# Editing a minibinder against a bacterial alpha/beta hydrolase

The target is a bacterial member of the alpha/beta hydrolase family: MLLLDSPLLGGWRAKALGAIKTTQLVGSVSPGAVSRKRRHRWPSLDEALEHFAHKKAFAKWEPQVLQDYVAHCTHDDEDGQRVLSFDRDIETAIYNTLPDNLDRLLRRHPLKCEVAFIGGRASLEMKQVGTTMTQQVTQGRMMMLDGSHLFPMEKPLATAAAIEAALHGFDF

The starting design is a 71-residue minibinder: QLIIKVFNVPEEVIEANSKFYKPLREKYPDMNILGGPFTEEELDKIFEYLEDREDAVAIIMDLSSAILYAN

Computed backbone of the complex, before any changes:
């Protein structure tokens, strides 16, 4: 198994990470702030791309990845406006998925396969939870890339090379 | 060899960097890609399948922040 900045923790630290994600959503969902911050309609794809390119959250993304992200994650509405394809139901469903329950899943389903980890050196998620349990489970099969929790979007070629290197390290 | 790539996000987010992984997909053509979001029951079934395999590889990526930042 290969974990890309997916925290592997017991108990309270996994719950703390889930609480942080919930707090970030609640903080962004204040009635007035959400309406003003949610610019989800643009006159064109190019204008949507320019909007995302100026946001801090996307500033370190590989430019071609950001272009493809905006192209795949927006669509034209019936009025010819470019709109985000994500809705509130997708956001809610994401909070019920990995990584918040990965430690419970691995306790219920002990894997026979080898485990490796690739992390981002600037990942706030990994700084919050640490690497002690991850090192034990991987038996030291760990590497770090320069990037945040979203290093696959920031450094796609380095990520692909790191994945291939990790797969070659497994006996298969 | 069974390789399963598991994502916690819709397929559209996965497609955003798919061109950079083309050489990896060509090298491992039997790689199964499972897009989410998943329920806990669906994840239990995926991990139940993986636990019986010594030859399986699961690649897990948490890209959920990319959606949260967009909204």
């Amino acid at each position: 198994m290969l974990l890309l900045d997916s925290p592997l923790l017991g108990g309270w630290r996994a719950k703390a990470l889930g609480a942080i994600k919930t707090t970030q959503l609640v903080g962004s969902v204040s009635p007035g702030a959400v309406s003003r911050k949610r610019r989800h309609r643009w006159p064109s794809l190019d204008e949507a791309l320019e909007h995302f390119a100026h946001k801090k959250a996307f500033a370190k993304w590989e430019p071609q990845v950001l272009q493809d992200y905006v192209a795949h994650c927006t669509h034209d509405d019936e009025d010819g406006q470019r709109v985000l394809s994500f809705d509130r139901d997708i956001e809610t469903a994401i909070y019920n998925t990995l990584p918040d329950n990965l430690d419970r899943l691995l306790r219920r389903h002990p894997l026979k396969c080898e485990v490796a980890f690739i992390g981002g050196r600037a990942s706030l998620e990994m700084k919050q939870v640490g690497t002690t349990m991850t090192q034990q489970v991987t038996q030291g099969r760990m590497m770090m890339l320069d990037g945040s929790h979203l290093f696959p979007m920031e450094k796609p070629l380095a990520t692909a090379a790191a994945i291939e290197a990790a797969l070659h390290g497994f006996d298969f | 060899q069974l390789i399963i790539k598991v994502f916690n996000v819709p397929e559209e987010v996965i497609e955003a960097n798919s061109k950079f992984y083309k050489p990896l997909r060509e090298k491992y053509p039997d790689m199964n890609i499972l897009g989410g979001p998943f329920t806990e029951e669906e994840l239990d079934k995926i991990f139940e399948y993986l636990e019986d395999r010594e030859d399986a590889v699961a690649i897990i990526m948490d890209l959920s922040s990319a959606i949260l930042y967009a909204n």

In the starting model, a binder strand spanning residues 57 to 62 pairs with the target's N-terminal strand at Leu2 and Leu4. The binder's first helix lies near target Pro156 and Ala160, and its second faces target Leu105, Arg108 and His109. Its C-terminal tail reaches among target aromatics, including Phe58, Trp61 and Tyr69.

Every structure and binding effect here is computed, and none is measured. Each trial edits the binder and is compared with the best design so far, called the reference.

## The tail and the loop before the first helix

Problem: Is predicted binding impaired by Glu54Lys and Tyr69Ile?

Solution: Yes, it is, and the starting design stays the reference. In the tail, binder Tyr69 packs against target Ala57, Phe58 and Leu150, and its backbone hydrogen-bonds to target Lys55. Isoleucine gives this up and only grazes target Arg38. Binder Glu54, in the loop before the pairing strand, rests on target Lys112, which the new lysine hardly reaches. Either the missing ring or the neighbouring positive charges could be responsible.

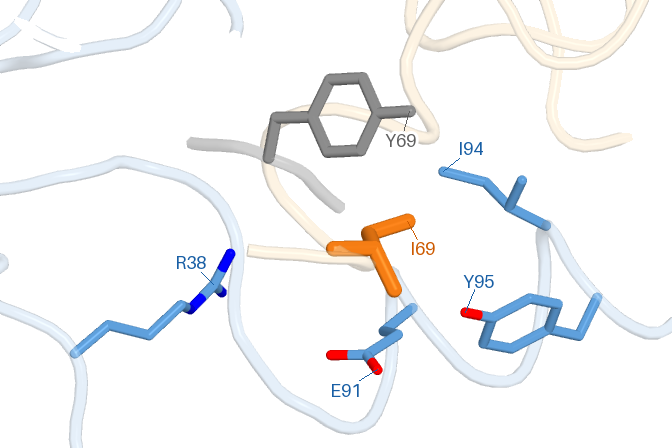
Tyr69Ile near target Arg38, Glu91, Ile94 and Tyr95, with the old binder laid onto the new pose, the old side chain gray, the new one orange and target residues blue. These views use one predicted model apiece and draw its polar contacts as dashes; a bond that most other predictions lack is treated as absent in the text.

Problem: What happens to predicted binding if we go with Asn17Ser?

Solution: It gets much weaker, so the edit is dropped. Just before the first helix, binder Asn17 hydrogen-bonds to the backbone of target Pro152 and packs against Met153. The serine variant has no reliable placement on the target. Serine can also donate a hydrogen bond, but it is probably too short to make this one.

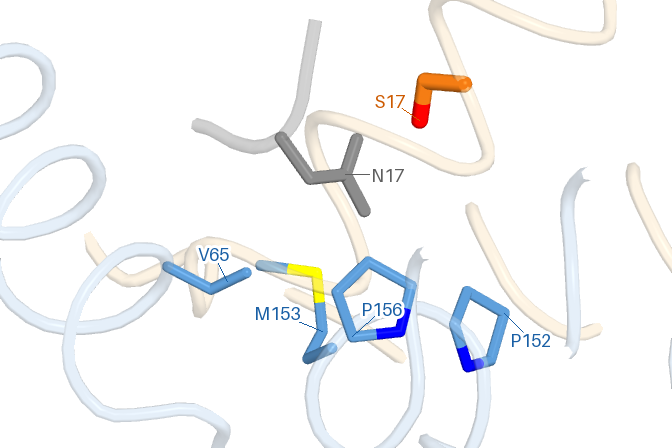
Asn17Ser laid onto the earlier pose, near target Val65, Pro152, Met153 and Pro156.

Problem: Good or bad for predicted binding: Ser65Gly?

Solution: Very bad, and the reference is unchanged. Binder Ser65 sits in the tail against target Leu150, and with glycine the model finds no convincing complex. Added backbone flexibility may be costly in this version of the tail, though so modest a contact hardly explains so large a drop.

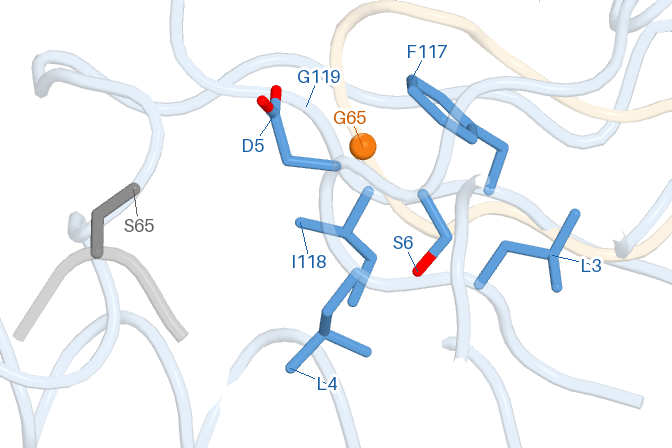
Ser65Gly laid onto the earlier pose, with target residues including Leu4, Ser6 and Phe117.

Problem: Is predicted binding impaired by Leu63Val?

Solution: Yes, severely, and Leu63 stays. At the start of the binder's tail, it packs against target Pro152, while the valine variant cannot be placed with confidence. Valine is still hydrophobic, but it is shorter and branches next to the backbone, which suggests that shape matters here.

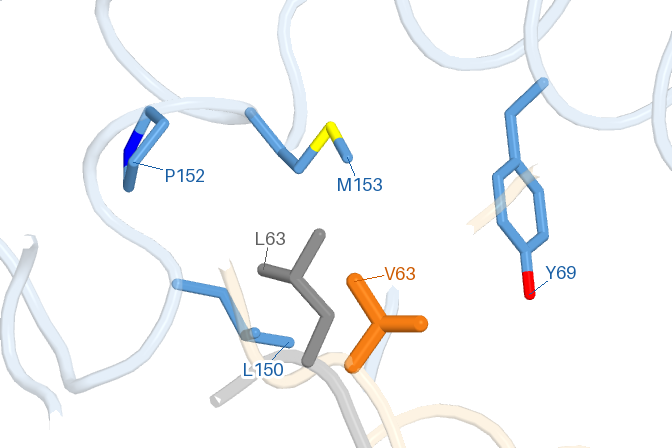
Leu63Val with target Tyr69, Leu150, Pro152 and Met153.

## The pairing strand, the second helix and their neighbours

Problem: What happens to predicted binding with Asn17Arg, Glu48Tyr and Asp62Met?

Solution: It falls sharply, and all three are discarded. At the end of the pairing strand, binder Asp62 forms a salt bridge with target Lys21 and hydrogen-bonds to His149. Methionine has no charge to offer either. Arginine replaces the compact amide that binds target Pro152, and tyrosine replaces a second-helix glutamate lying against target His109. No dependable pose emerges, and the blame cannot be divided.

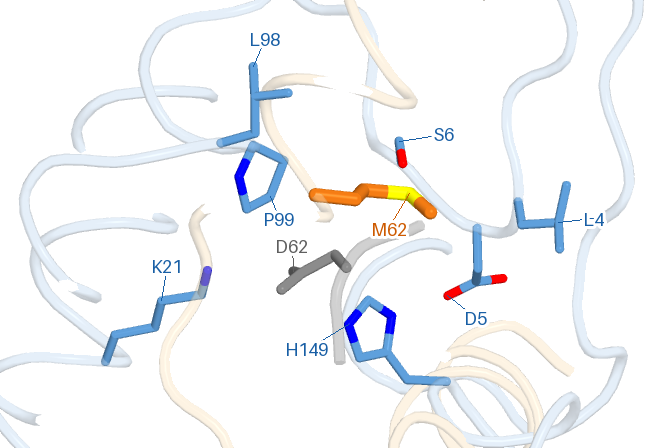
Asp62Met laid onto the earlier pose, near target Lys21, Pro99 and His149.

Problem: Good or bad for predicted binding: Gln1Arg, Glu40Asp and Leu68Ile?

Solution: Bad, by a wide margin, so none is kept. In the reference, the binder's first-strand Gln1 touches target Phe172, its second-helix Glu40 pairs with target Arg108, and its tail Leu68 packs against target Tyr95. The variant's position is uncertain. Aspartate shortens the acid's reach, isoleucine moves a branch and arginine adds a charge, any of which might matter.

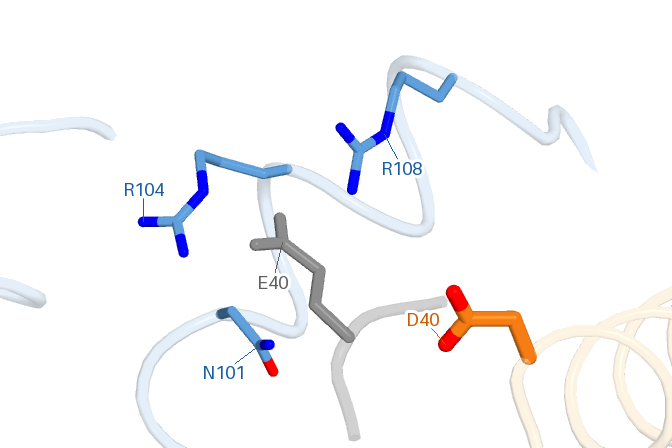
Glu40Asp laid onto the earlier pose, near target Asn101, Arg104 and Arg108.

Problem: Is predicted binding impaired by Leu50Phe?

Solution: Yes, heavily, and the edit is set aside. Binder Leu50, in the second helix, only brushes target Leu111, yet phenylalanine leaves the model without a credible complex. The contacts do not explain this. The larger ring may disturb the binder's own packing.

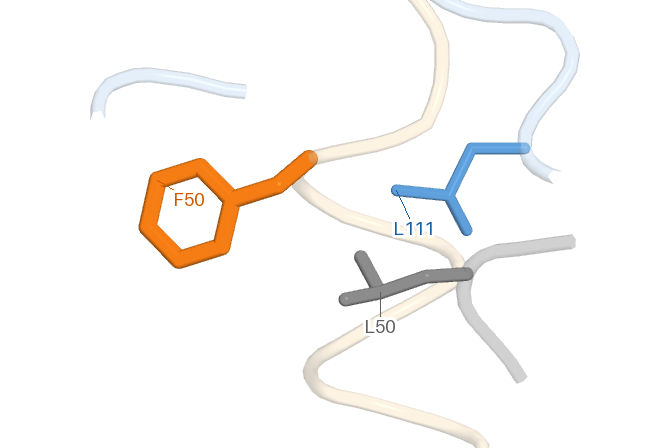
Leu50Phe laid onto the earlier pose, beside target Leu111.

Problem: What happens to predicted binding if we go with Ala16Pro, Arg53Leu and Ala70Phe?

Solution: It weakens greatly, leaving the starting design as the reference. Binder Ala16, in the loop before the first helix, lies against target Asp68 and Tyr69, while Ala70 in the tail fits against target Phe52 and Tyr69. Binder Arg53, just past the second helix, scarcely meets target Lys112 and Cys113. The variant has no trustworthy pose. Proline could strain its loop, or phenylalanine could crowd a space suited to a methyl group.

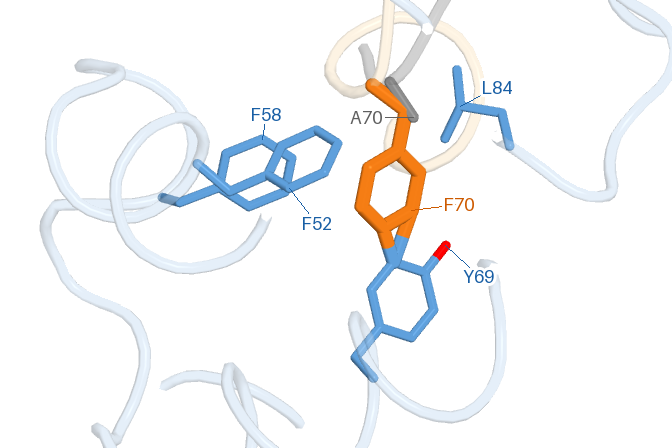
Ala70Phe with target Phe52, Phe58, Tyr69 and Leu84.

## The first helix and the tail

Problem: Good or bad for predicted binding: Lys19Arg and Phe20Leu?

Solution: Good, and this design becomes the reference. Both edits are in the first helix. Binder Lys19 forms a salt bridge with target Asp68, whereas arginine pairs with target Glu62 and packs along Gln64 and Pro156. Binder Phe20 contacts target Gln64, Val65, Pro156 and Leu157, whereas leucine settles against Pro156, Thr159 and Ala160.

Binder Leu24 also gains contact with target Ala160, although binder Lys27 loses its hydrogen bond to target His168. The smaller leucine may seat the helix better while arginine takes over part of the ring's old surface, but neither edit is tested alone.

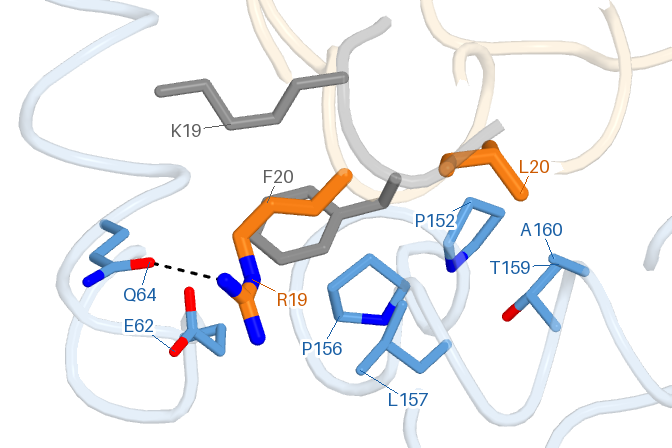
Phe20Leu and Lys19Arg with target Glu62, Gln64, Pro156, Thr159 and Ala160.

Problem: Is predicted binding impaired by Leu63Phe and Tyr69Phe?

Solution: Yes, badly, and neither tail edit is kept. In this reference, binder Leu63 only skims target Leu150, and binder Tyr69 packs against target Ala57, Phe58 and Leu150. No firm pose is found for the variant. With both a smaller and a larger residue faring poorly at 63, leucine may help shape the tail, although the missing hydroxyl at 69 could also count.

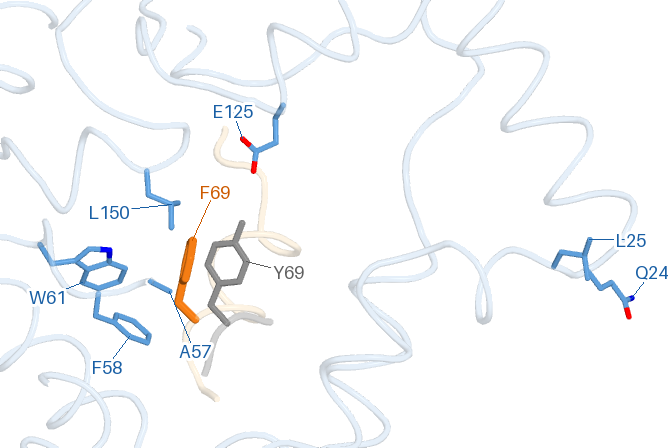
Tyr69Phe with target residues including Ala57, Phe58, Trp61 and Leu150.

Problem: What happens to predicted binding if we go with Ile67Ser?

Solution: It improves, and Ser67 joins the reference. In the tail, binder Ile67 packs against target Phe86 and Ile94, and serine keeps only Phe86. Elsewhere, binder Leu2 gains target Leu167 and Phe172, while binder Pro37 leaves target Ala93 and Ile94. Less hydrophobic contact is no obvious reason for a gain. A small polar side chain may let the binder settle more comfortably.

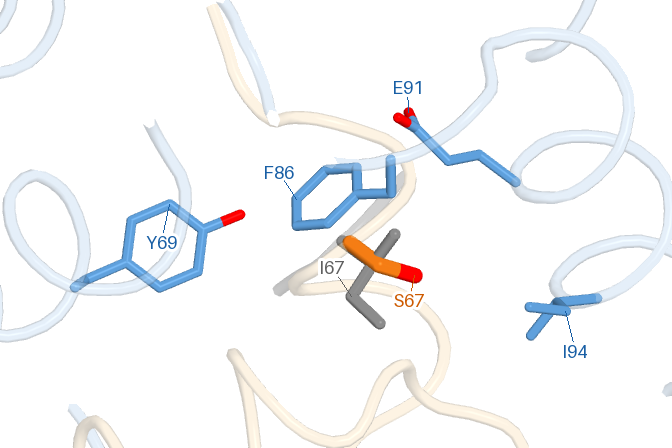
Ile67Ser with target Tyr69, Phe86, Glu91 and Ile94.

## The strands and the flanking loops

Problem: Good or bad for predicted binding: Ile60Leu, Asp62Tyr and Ala66Gly?

Solution: Very bad, so the reference holds. Binder Ile60 pairs its backbone with target Leu2 and Leu4 and packs against Met1 and Leu3. Further along that strand, binder Asp62 holds target His149 by packing and a backbone hydrogen bond. In the tail, binder Ala66 rests on target Trp61 and Leu150. The model cannot settle on a complex for the variant. Leucine favors strands less than isoleucine does, tyrosine adds bulk and glycine removes a packing methyl, so each is a plausible cause.

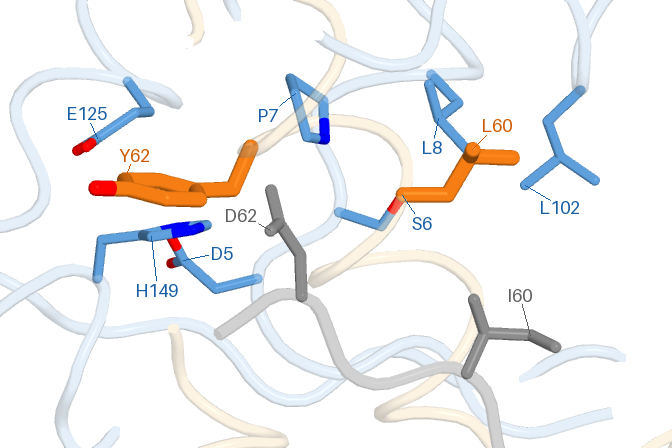
Ile60Leu and Asp62Tyr laid onto the earlier pose, near target Ser6, Pro7, Leu8 and His149.

Problem: Is predicted binding impaired by Leu2Phe, Ala16Lys and Asp44Ile?

Solution: Yes, greatly, and these edits are dropped. In the second helix, binder Asp44 forms a salt bridge with target Arg108 and a hydrogen bond to His109. Isoleucine can make neither and packs against target Leu105 instead. In the first strand, Phe2 keeps target Leu167 but loses Phe172. Lys16 gives up alanine's contact with target Tyr69 and finds no lasting partner. The whole binder shifts and its Asn17 loses the bond to target Pro152, so the damage may extend beyond the edited positions.

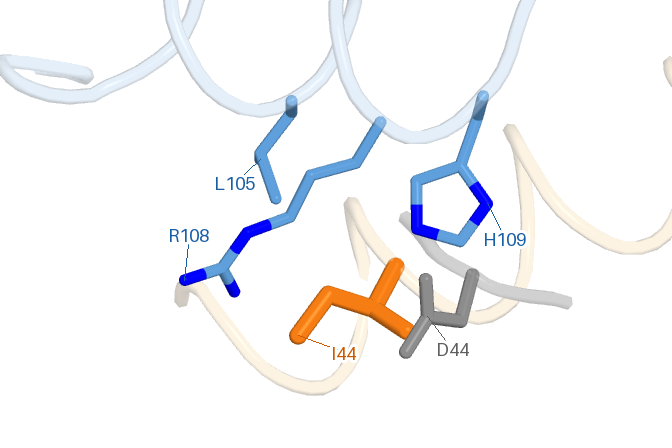
Asp44Ile with target Leu105, Arg108 and His109.

Problem: What happens to predicted binding with Phe38Leu, Ser65Gly and Asn71Gln?

Solution: It improves, and all three enter the reference. Binder Phe38, in the loop before the second helix, packs against target Leu8 and Pro99, while leucine makes only glancing contact around Pro99. In the tail, binder Ser65 hardly touches target His149 and Leu150, but glycine makes a backbone hydrogen bond to target Tyr95. The longer Gln71 moves from target Arg38 to Ala57 and Phe58.

Ser65Gly alone is strongly unfavorable in the starting design. Its effect probably depends on the surrounding sequence, or its companion edits outweigh it here.

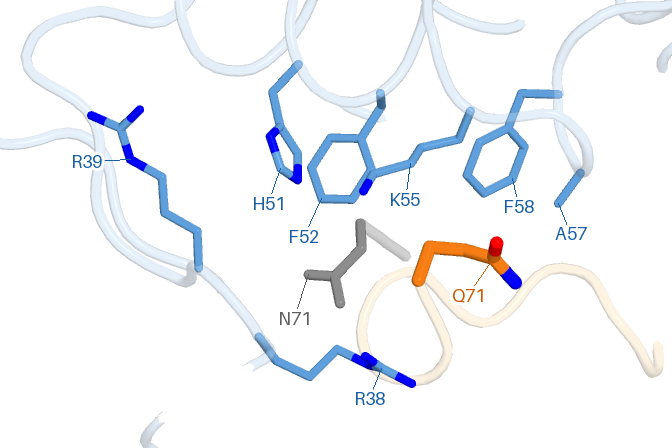
Asn71Gln with target residues including Arg38, Phe52, Ala57 and Phe58.

Problem: Good or bad for predicted binding: Glu12Asp, Ala16Gly and Asp62Lys?

Solution: Decidedly bad, and none is kept. In the loop before the first helix, binder Glu12 packs against target Phe86, and Ala16 against target Tyr69 and His72. Both edits shorten these side chains. Lysine reverses the charge of the strand residue beside target His149. With no reliable pose, the individual effects remain unknown.

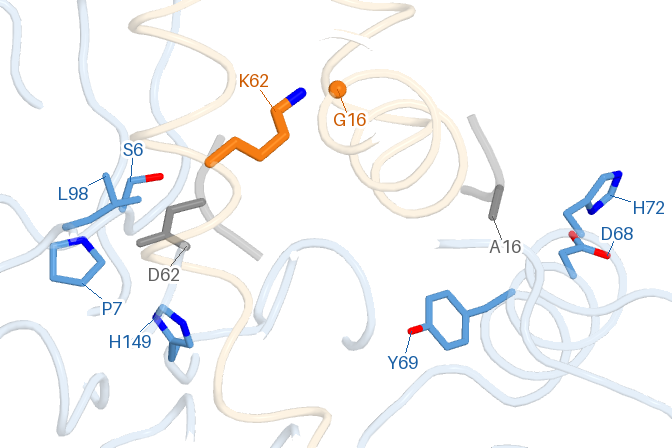
Asp62Lys and Ala16Gly with target residues including Tyr69, His72 and His149.

## The whole interface

The best design carries Lys19Arg, Phe20Leu, Phe38Leu, Ser65Gly, Ile67Ser and Asn71Gln. It is predicted to bind far better than the start, with a confidently modelled interface.

Its sequence is: QLIIKVFNVPEEVIEANSRLYKPLREKYPDMNILGGPLTEEELDKIFEYLEDREDAVAIIMDLSGASLYAQ

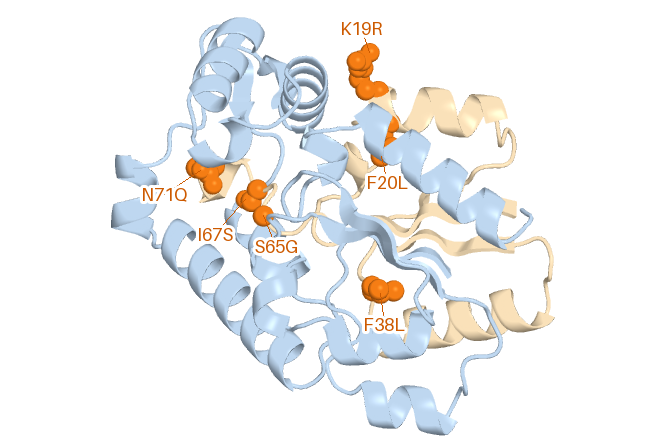
The final complex, with the target pale blue, the binder pale orange and side chains that differ from the start as orange spheres.

The predictions favor a binder strand paired with target Leu2 and Leu4, with hydrophobic Val57, Ile59 and Ile60 and with Asp62 beside target His149. They favor binder Asn17 reaching the backbone of target Pro152, and the combination of Arg19 at target Glu62 with Leu20 against target Pro156 and Ala160. In the second helix, acidic binder Asp44 suits target Arg108.

In the tail, they favor Leu63 and a small polar Ser67, which ends up hydrogen-bonded to target Glu91. Binder Leu68 finishes against target Phe52, Phe58 and Tyr69, and binder Tyr69 against target Leu84 and Phe86. Gly65 is favored only in company, here with Leu38 and Gln71.

The clearest things to avoid in these predictions are shortening binder Asn17 or Leu63, enlarging Leu50, and introducing Gly65 into the starting design by itself. Replacing binder Ala16, Asp62 or Tyr69 also fares poorly each time, though always alongside other edits, so that warning is less certain.